# Editing a nanobody against a Methanocella rhodanese-like protein

The starting design is a 112-residue nanobody that rests its three CDR loops and a framework residue on a loop-rich surface of its target, a predicted rhodanese-like protein from Methanocella.

Target sequence: MQELQVRRMSIEELKKRMKLEKPFILADARDIDSYDSSHIPGAIPIPVDEVDQLAEGYDRDMDIITYCSSYECTASTAAAKAFLKKGFRNVWDYKGGLQEWQEQGNPLESNK

Starting binder: EVQLVESGGGLVQAGGSLRLSCVASGITKYLRNMAWYRQPPGNERDWVATIIKSFPSYADSVKGRFTVSRDNAKNTLYLQMNSLEPEDTATYYCWDFQRRIWGQGTLVTVSS

Backbone model:
Amino acid sequence: MQELQVRRMSIEELKKRMKLEKPFILADARDIDSYDSSHIPGAIPIPVDEVDQLAEGYDRDMDIITYCSSYECTASTAAAKAFLKKGFRNVWDYKGGLQEWQEQGNPLESNK
Amino acid sequence: EVQLVESGGGLVQAGGSLRLSCVASGITKYLRNMAWYRQPPGNERDWVATIIKSFPSYADSVKGRFTVSRDNAKNTLYLQMNSLEPEDTATYYCWDFQRRIWGQGTLVTVSS
Repeated sequence: MQELQVRRMSIEELKKRMKLEKPFILADARDIDSYDSSHIPGAIPIPVDEVDQLAEGYDRDMDIITYCSSYECTASTAAAKAFLKKGFRNVWDYKGGLQEWQEQGNPLESNK
Repeated sequence: EVQLVESGGGLVQAGGSLRLSCVASGITKYLRNMAWYRQPPGNERDWVATIIKSFPSYADSVKGRFTVSRDNAKNTLYLQMNSLEPEDTATYYCWDFQRRIWGQGTLVTVSS
């Protein structure tokens, strides 16, 4: 069934990555309303069905990190696979998602 | 609410230059992840340039000729277009990745 393997990123690795100067895309794979209500700081809303459109606007060497609601949410893995199919070379799935981020007391952003 | 308004388009001869502006209003924080797209007459909207934080990237067709930049004090995104070619004729739009909003567009016509 699964033909693509997606590298995972821990919350500690994500935090380290956020401190670096090199740019990356933090992709929130949830629906737009959920993103607008609250999201990880700096995240861009990229629902799975929109990956193909947004991939056109990025260099294939851009680092992509996907997340969604929780470890059980499959949207982040699906989005990561979609980026890999479009030829992106540096893709990770932050499986802990928004739930883990919040449980550890980390800040959130909102478009509301 | 946040609104984006492009300006600076017009008629220019091949080899000339134009500087486009995209002014954001209603924003409570600095602009972040932004892009320029263009729509040639009778064609689909094509990606031109993206700026993530302070790091730009460009479509191959415009590399070396176009420069994207941002002035956060003025909430303004710029596109400096040099060595313009007739193939650059299009309506140019700015895009805010996080807010998912388009500007209304500014027409650039490059004559030979």

Numbering runs sequentially along each chain, without an antibody scheme. Every binding verdict comes from a predicted interface, so structures and outcomes alike are computed, not measured.

The binder's Asn33 (CDR1), Phe97 and Gln98 (CDR3) gather around target Ile44. Its Trp47 (framework) and Thr50 (CDR2) hydrogen-bond to the backbone of target Gly57, while its Ile52 and Phe55 (CDR2) lie against target Glu21, Pro23 and Ile25. Binder Arg32 and Arg100 pair with target glutamates.

## p.Tyr30Ser

Binder Tyr30, in CDR1, makes no lasting contact with the target. Is serine here a good idea or a bad one?

A bad one: predicted binding drops sharply. The variant has no reliable placement on the target, and the contacts do not explain why.

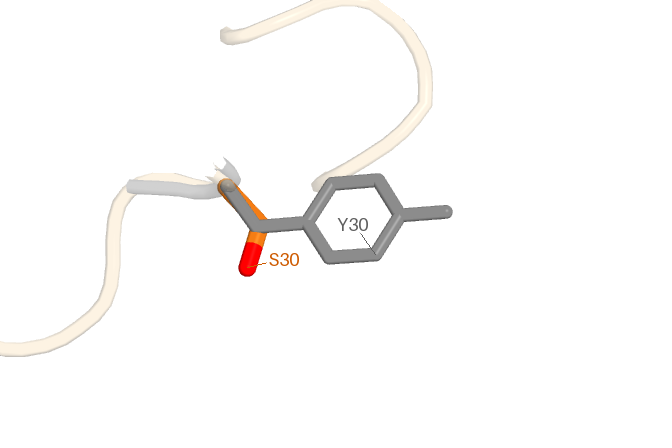
Here p.Tyr30Ser is laid onto the earlier pose, old side chain gray and new orange, with target residues (otherwise blue) too distant to draw. Dashes in these pictures mark polar contacts in a single prediction; only those that persist from model to model count as bonds in the text.

## p.Arg32Ser, p.Asn33Met and p.Thr50Asn

Binder Arg32 forms a salt bridge with target Glu109, while the binder's Asn33 touches target Ile44 and its Thr50 hydrogen-bonds to target Gly57. What's the verdict on serine, methionine and asparagine, respectively?

Unfavourable, with far weaker predicted binding. No clear binding mode emerges, and the blame cannot be assigned to one edit.

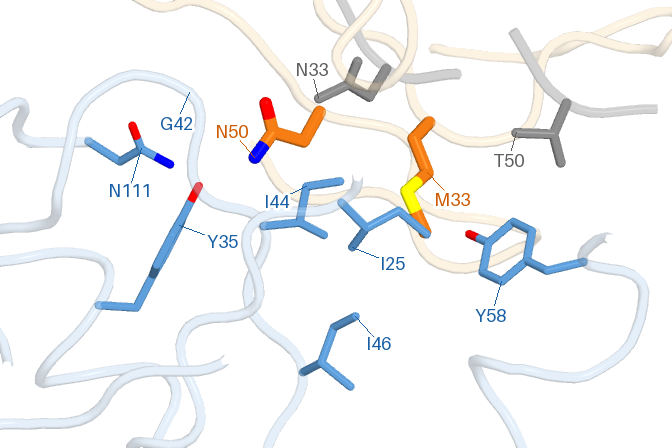
Edits p.Asn33Met and p.Thr50Asn near target Ile25, Ile44 and Tyr58.

## p.Arg100Ser

In CDR3, binder Arg100 lies against target Ile32 and Pro45 and pairs with target Glu50. Does serine leave modelled binding better or worse than in the best design so far?

Much worse, with no dependable pose. Serine is short and uncharged, so it probably gives up both the packing and the salt bridge.

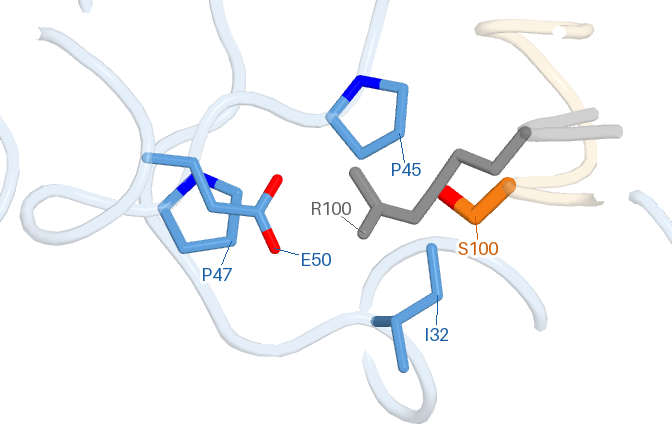
Edit p.Arg100Ser beside target Ile32, Pro45 and Glu50.

## p.Arg32Thr, p.Thr50Ile and p.Ser57His

Binder Arg32 and Thr50 engage target Glu109 and Gly57, while binder Ser57 in CDR2 has no regular partner. Is predicted binding worse or better with these edits?

Far worse, and the pose is uncertain. Isoleucine lacks threonine's hydrogen-bonding hydroxyl, which may contribute, though its effect is not isolated.

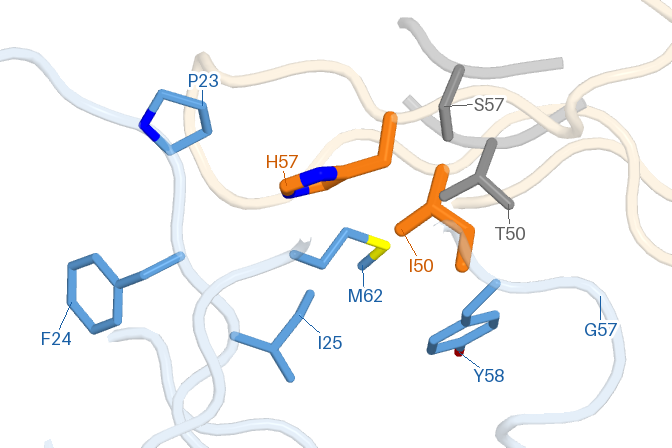
Edits p.Ser57His and p.Thr50Ile near target Pro23, Gly57 and Tyr58.

## p.Asn33Leu, p.Phe55Leu and p.Phe97Tyr

Binder Asn33 touches target Ile44, binder Phe55 covers target Glu21 and Pro23, and binder Phe97 meets target Ile44 and Tyr58. Which better describes this variant, a stronger binder or a weaker one?

A much weaker one, by prediction. No trustworthy pose remains to show which change in shape or polarity matters.

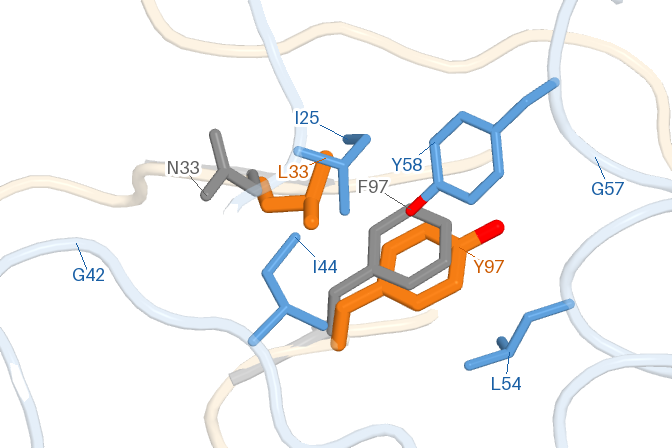
Edits p.Phe97Tyr and p.Asn33Leu on the earlier pose, with target Ile44, Leu54 and Tyr58.

## p.Arg32Glu, p.Ile52Phe and p.Arg100Ser

Binder Arg32 and Arg100 pair with target Glu109 and Glu50, and binder Ile52 rests on target Ile25. Is replacing them a good idea or a bad one?

A bad one, as computed binding falls steeply and the placement becomes doubtful. Since p.Arg100Ser fares very poorly alone, it could account for this.

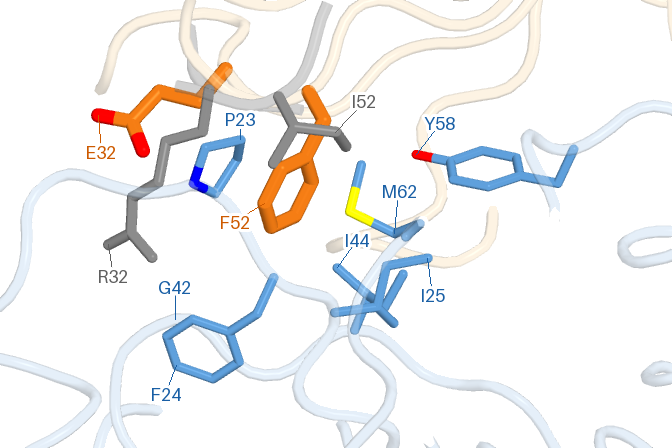
Edits p.Ile52Phe and p.Arg32Glu near target Pro23, Ile25 and Ile44.

## p.Arg32Lys, p.Thr50Arg and p.Arg100Leu

The same binder arginines reach target Glu109 and Glu50, and binder Thr50 holds the backbone of target Gly57. What's the verdict on these edits?

Unfavourable: predicted binding weakens, and the pose is unresolved. Leucine cannot form a salt bridge, and arginine may crowd threonine's place.

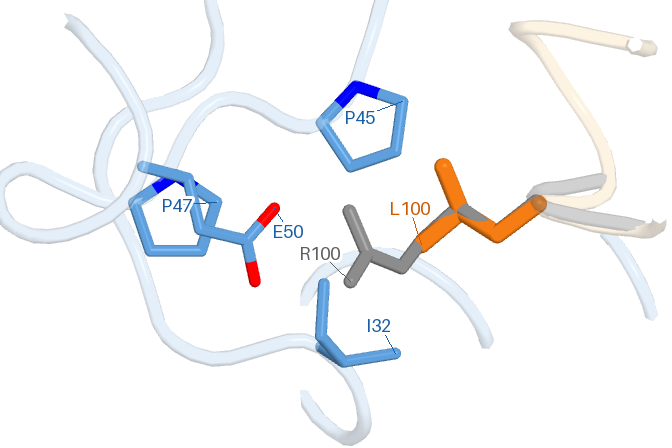
Edit p.Arg100Leu on the earlier pose, with target Ile32, Pro45 and Glu50.

## p.Arg32His

Binder Arg32, the partner of target Glu109, now changes alone. Does histidine leave binding better or worse?

Neither; modelled binding looks about equal, and the edit is not kept. Binder His32 makes no stable contact, and binder Gln98 stops packing against target Ile44. This salt bridge appears dispensable.

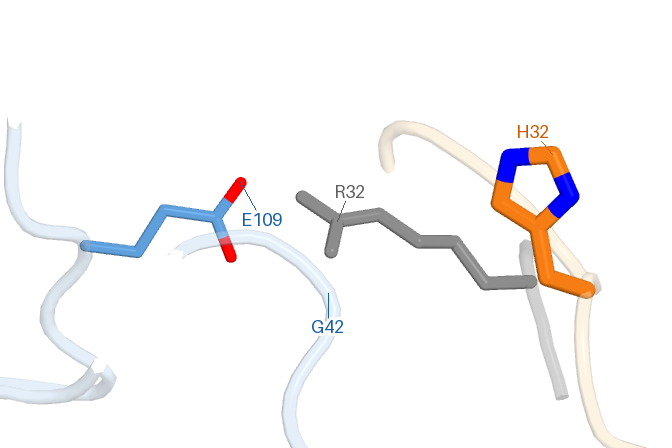
Edit p.Arg32His beside target Gly42 and Glu109.

## p.Arg99Lys

Binder Arg99 in CDR3 only grazes target Asn111. Is predicted binding worse or better with lysine?

Far worse, without a convincing pose. Lysine keeps the positive charge, and so slight a contact does not explain the loss.

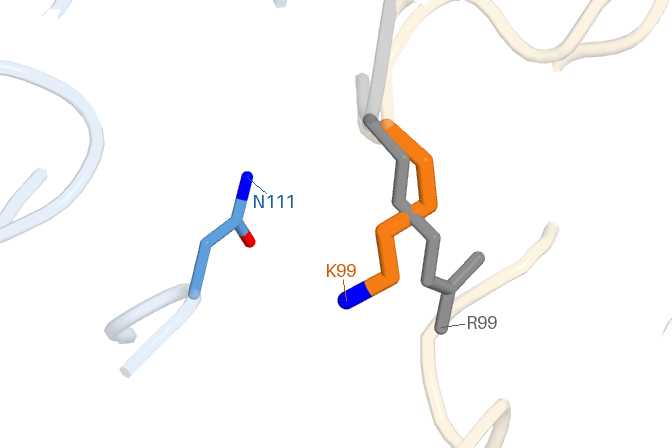
Edit p.Arg99Lys on the earlier pose, with target Asn111.

## p.Arg100Leu

Binder Arg100 offers packing to target Ile32 and Pro45, and charge to target Glu50. Is the leucine variant a stronger binder than the best design so far, or a weaker one?

A weaker one in the prediction. Leucine preserves that packing but loses the salt bridge, and binder Gln98 slips off target Ile44. The loss is milder than with serine, suggesting that both bulk and charge count.

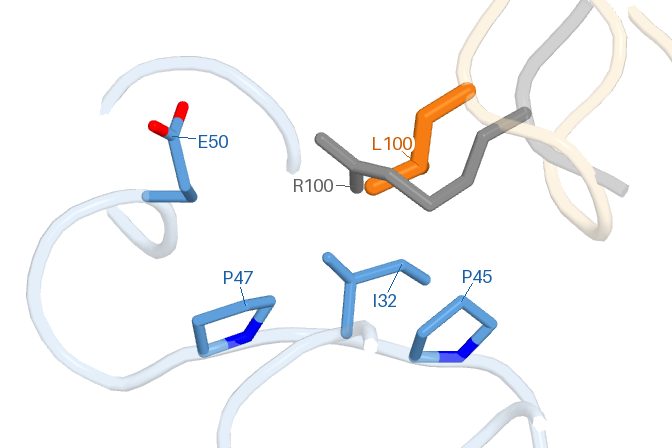
Edit p.Arg100Leu beside target Ile32, Pro45 and Glu50.

## p.Arg32Val, p.Phe55Asn and p.Phe97Leu

Binder Arg32 pairs with target Glu109, binder Phe55 covers target Glu21 and Pro23, and binder Phe97 meets target Ile44 and Tyr58. Good idea or bad idea to change them together?

Bad idea; expected binding drops a long way, leaving no settled pose. Removing both aromatic rings may cost too much nonpolar contact.

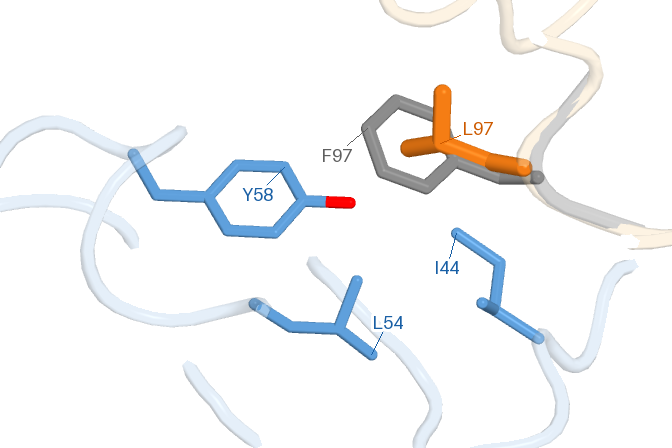
Edit p.Phe97Leu on the earlier pose, with target Ile44, Leu54 and Tyr58.

## p.Thr50Glu

Binder Thr50 hydrogen-bonds to the backbone of target Gly57. What's the verdict on glutamate?

Unfavourable, with much weaker computed binding and no reliable placement. Glutamate is longer, charged and normally unable to donate a side-chain hydrogen bond, so it probably suits this backbone contact poorly.

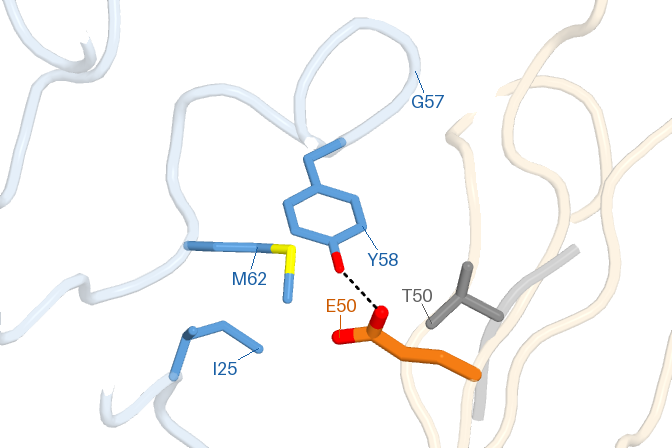
Edit p.Thr50Glu near target Ile25, Gly57 and Tyr58.

## p.Phe97Ile

Binder Phe97 sits against target Ile44 and Tyr58. Does isoleucine leave predicted binding better or worse?

Far worse, and the binding mode is unclear. Both residues are hydrophobic, so this patch likely needs the reach or flat shape of the ring.

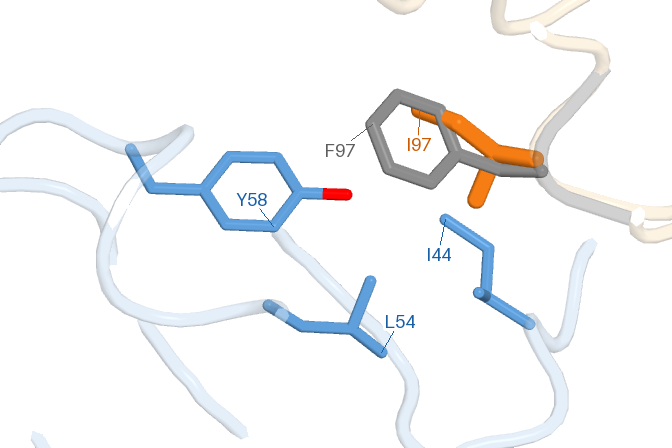
Edit p.Phe97Ile on the earlier pose, with target Ile44, Leu54 and Tyr58.

## p.Ile52Phe, p.Phe55Leu and p.Gln98Val

Binder Ile52 and Phe55 cover target Glu21, Pro23 and Ile25. Binder Gln98 touches target Ile44 and hydrogen-bonds with target Ala43 and Asn111. Is modelled binding worse or better with these edits?

Much worse, with no credible pose. Altered CDR2 packing or the loss of glutamine's amide could be responsible.

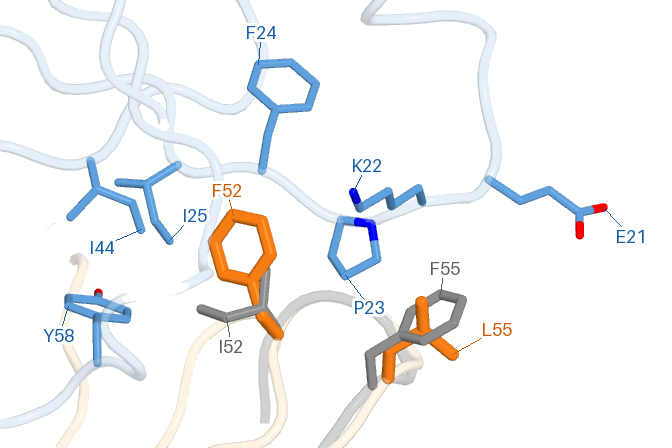
Edits p.Ile52Phe and p.Phe55Leu near target Glu21, Pro23 and Ile25.

## p.Thr50Asn, p.Arg99Leu and p.Arg100Thr

Binder Thr50 bonds to target Gly57, binder Arg99 brushes target Asn111, and binder Arg100 engages target Ile32, Pro45 and Glu50. Is this variant a stronger binder or a weaker one?

A far weaker one, as computed, and its placement is uncertain. Each position also proves sensitive to a different single edit, so any could contribute.

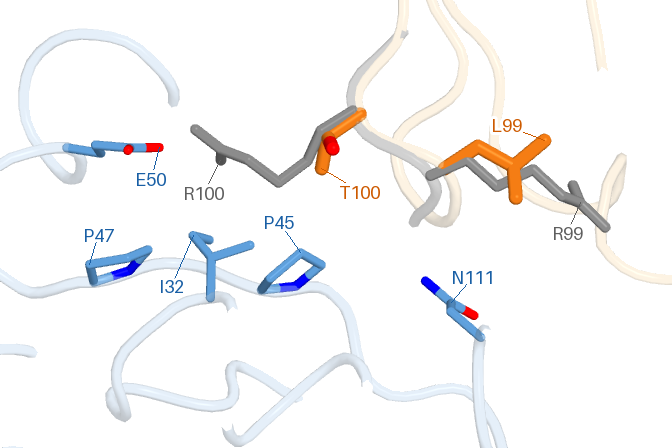
Edits p.Arg100Thr and p.Arg99Leu on the earlier pose, with target Pro45, Glu50 and Asn111.

## p.Tyr30Ser, p.Arg32His and p.Ile52Val

The best design so far is still the starting one. Its Tyr30 has no lasting partner, its Arg32 pairs with target Glu109, and its Ile52 rests on target Ile25. Is this combination a good idea or a bad one?

A good one: predicted affinity rises, and all three edits carry forward. Binder Ser30 and His32 make no stable contacts, while binder Val52 touches target Pro23 as well as Ile25.

The smaller valine may let CDR2 settle closer, but it is not tested alone. Individually, p.Tyr30Ser is very damaging and p.Arg32His neutral, so the effects seem to depend on context.

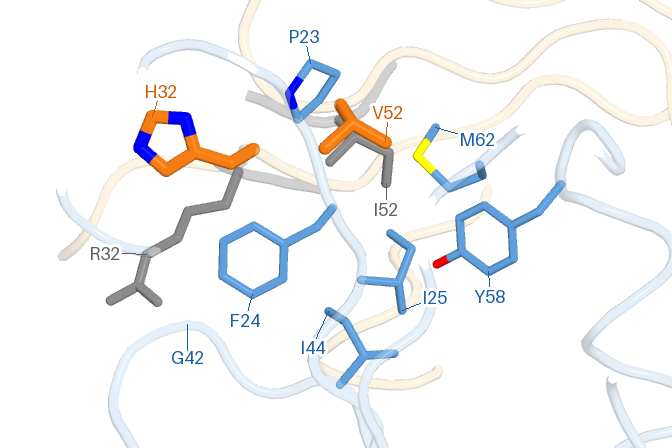
Edits p.Ile52Val and p.Arg32His near target Pro23, Ile25 and Ile44.

## p.Leu31Asp, p.Asn33His and p.Pro56Gly

Binder Asn33 touches target Ile44, while binder Leu31 (CDR1) and Pro56 (CDR2) have no regular partners. What's the verdict on these edits?

Favourable: modelled binding improves, and all three are kept. Binder His33 nestles against target Ile25, Ile44 and Tyr58 and hydrogen-bonds to that tyrosine. Binder Gly56 makes no lasting contact, binder Val52 loses target Ile25, and binder Asp31 sits near the similarly negative target Glu109.

Histidine's polar ring can both pack and hydrogen-bond, which plausibly outweighs those costs, although the credit belongs to the set.

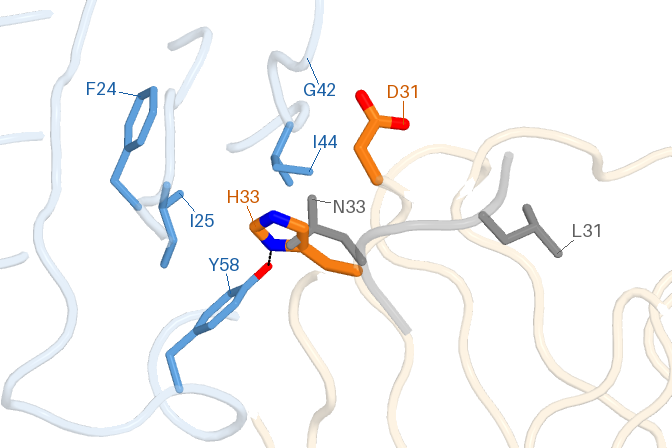
Edits p.Asn33His and p.Leu31Asp near target Ile25, Ile44 and Tyr58.

## p.Lys29Ile

Binder Lys29 in CDR1 only skims target Glu109. Does isoleucine leave predicted binding better or worse than in the best design so far?

Better, and the edit is kept. Binder Ile29 has no stable target contact, but over in CDR2, binder Lys53 gains a hydrogen bond to the backbone of target Leu20. The benefit is probably indirect, perhaps through a shift in the loops.

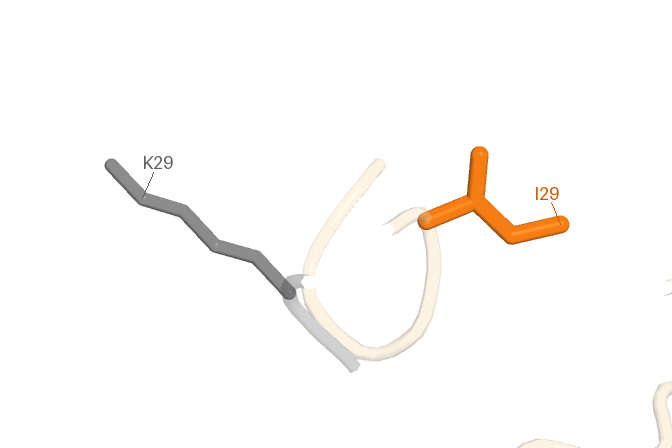
Edit p.Lys29Ile with the old binder laid onto the new pose and no target residue near enough to draw.

## The resulting design

The best design overall carries p.Lys29Ile, p.Tyr30Ser, p.Leu31Asp, p.Arg32His, p.Asn33His, p.Ile52Val and p.Pro56Gly. It is predicted to bind far better than the starting design, and its interface is modelled with confidence.

Final binder: EVQLVESGGGLVQAGGSLRLSCVASGITISDHHMAWYRQPPGNERDWVATIVKSFGSYADSVKGRFTVSRDNAKNTLYLQMNSLEPEDTATYYCWDFQRRIWGQGTLVTVSS

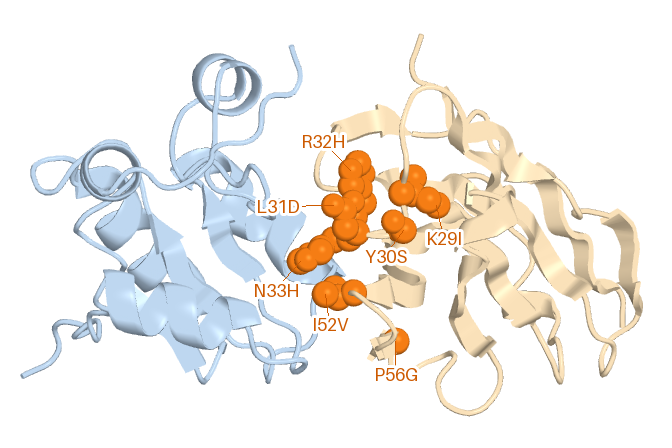
The whole final complex, target pale blue and binder pale orange, with side chains that differ from the start as orange spheres.

## What this target wants

The predictions favour rings against target Ile44 and Tyr58: phenylalanine at binder position 97 and, apparently, a hydrogen-bonding histidine at 33. They also favour binder Arg100, long enough to lie along target Ile32 and Pro45 and charged to pair with target Glu50.

The target's backbone offers further anchors. Its Gly57 suits the binder's small, polar Thr50 and unedited Trp47, while its Leu20 and Glu21 bond to binder Lys53 in the final model. Binder Val52 and Phe55 give target Pro23 nonpolar cover, and binder Gln98 and Arg99 rest on target Ile44 and Asn111.

The predictions argue against glutamate at binder position 50, isoleucine at 97, even lysine at 99, and shorter, neutral residues at 100. Phenylalanine at 52 is suspect too, though tried only in combinations. A salt bridge to target Glu109 appears optional. Overall, the predictions favour preserving the binder's CDR3 and Thr50 while adjusting CDR1 and parts of CDR2 together.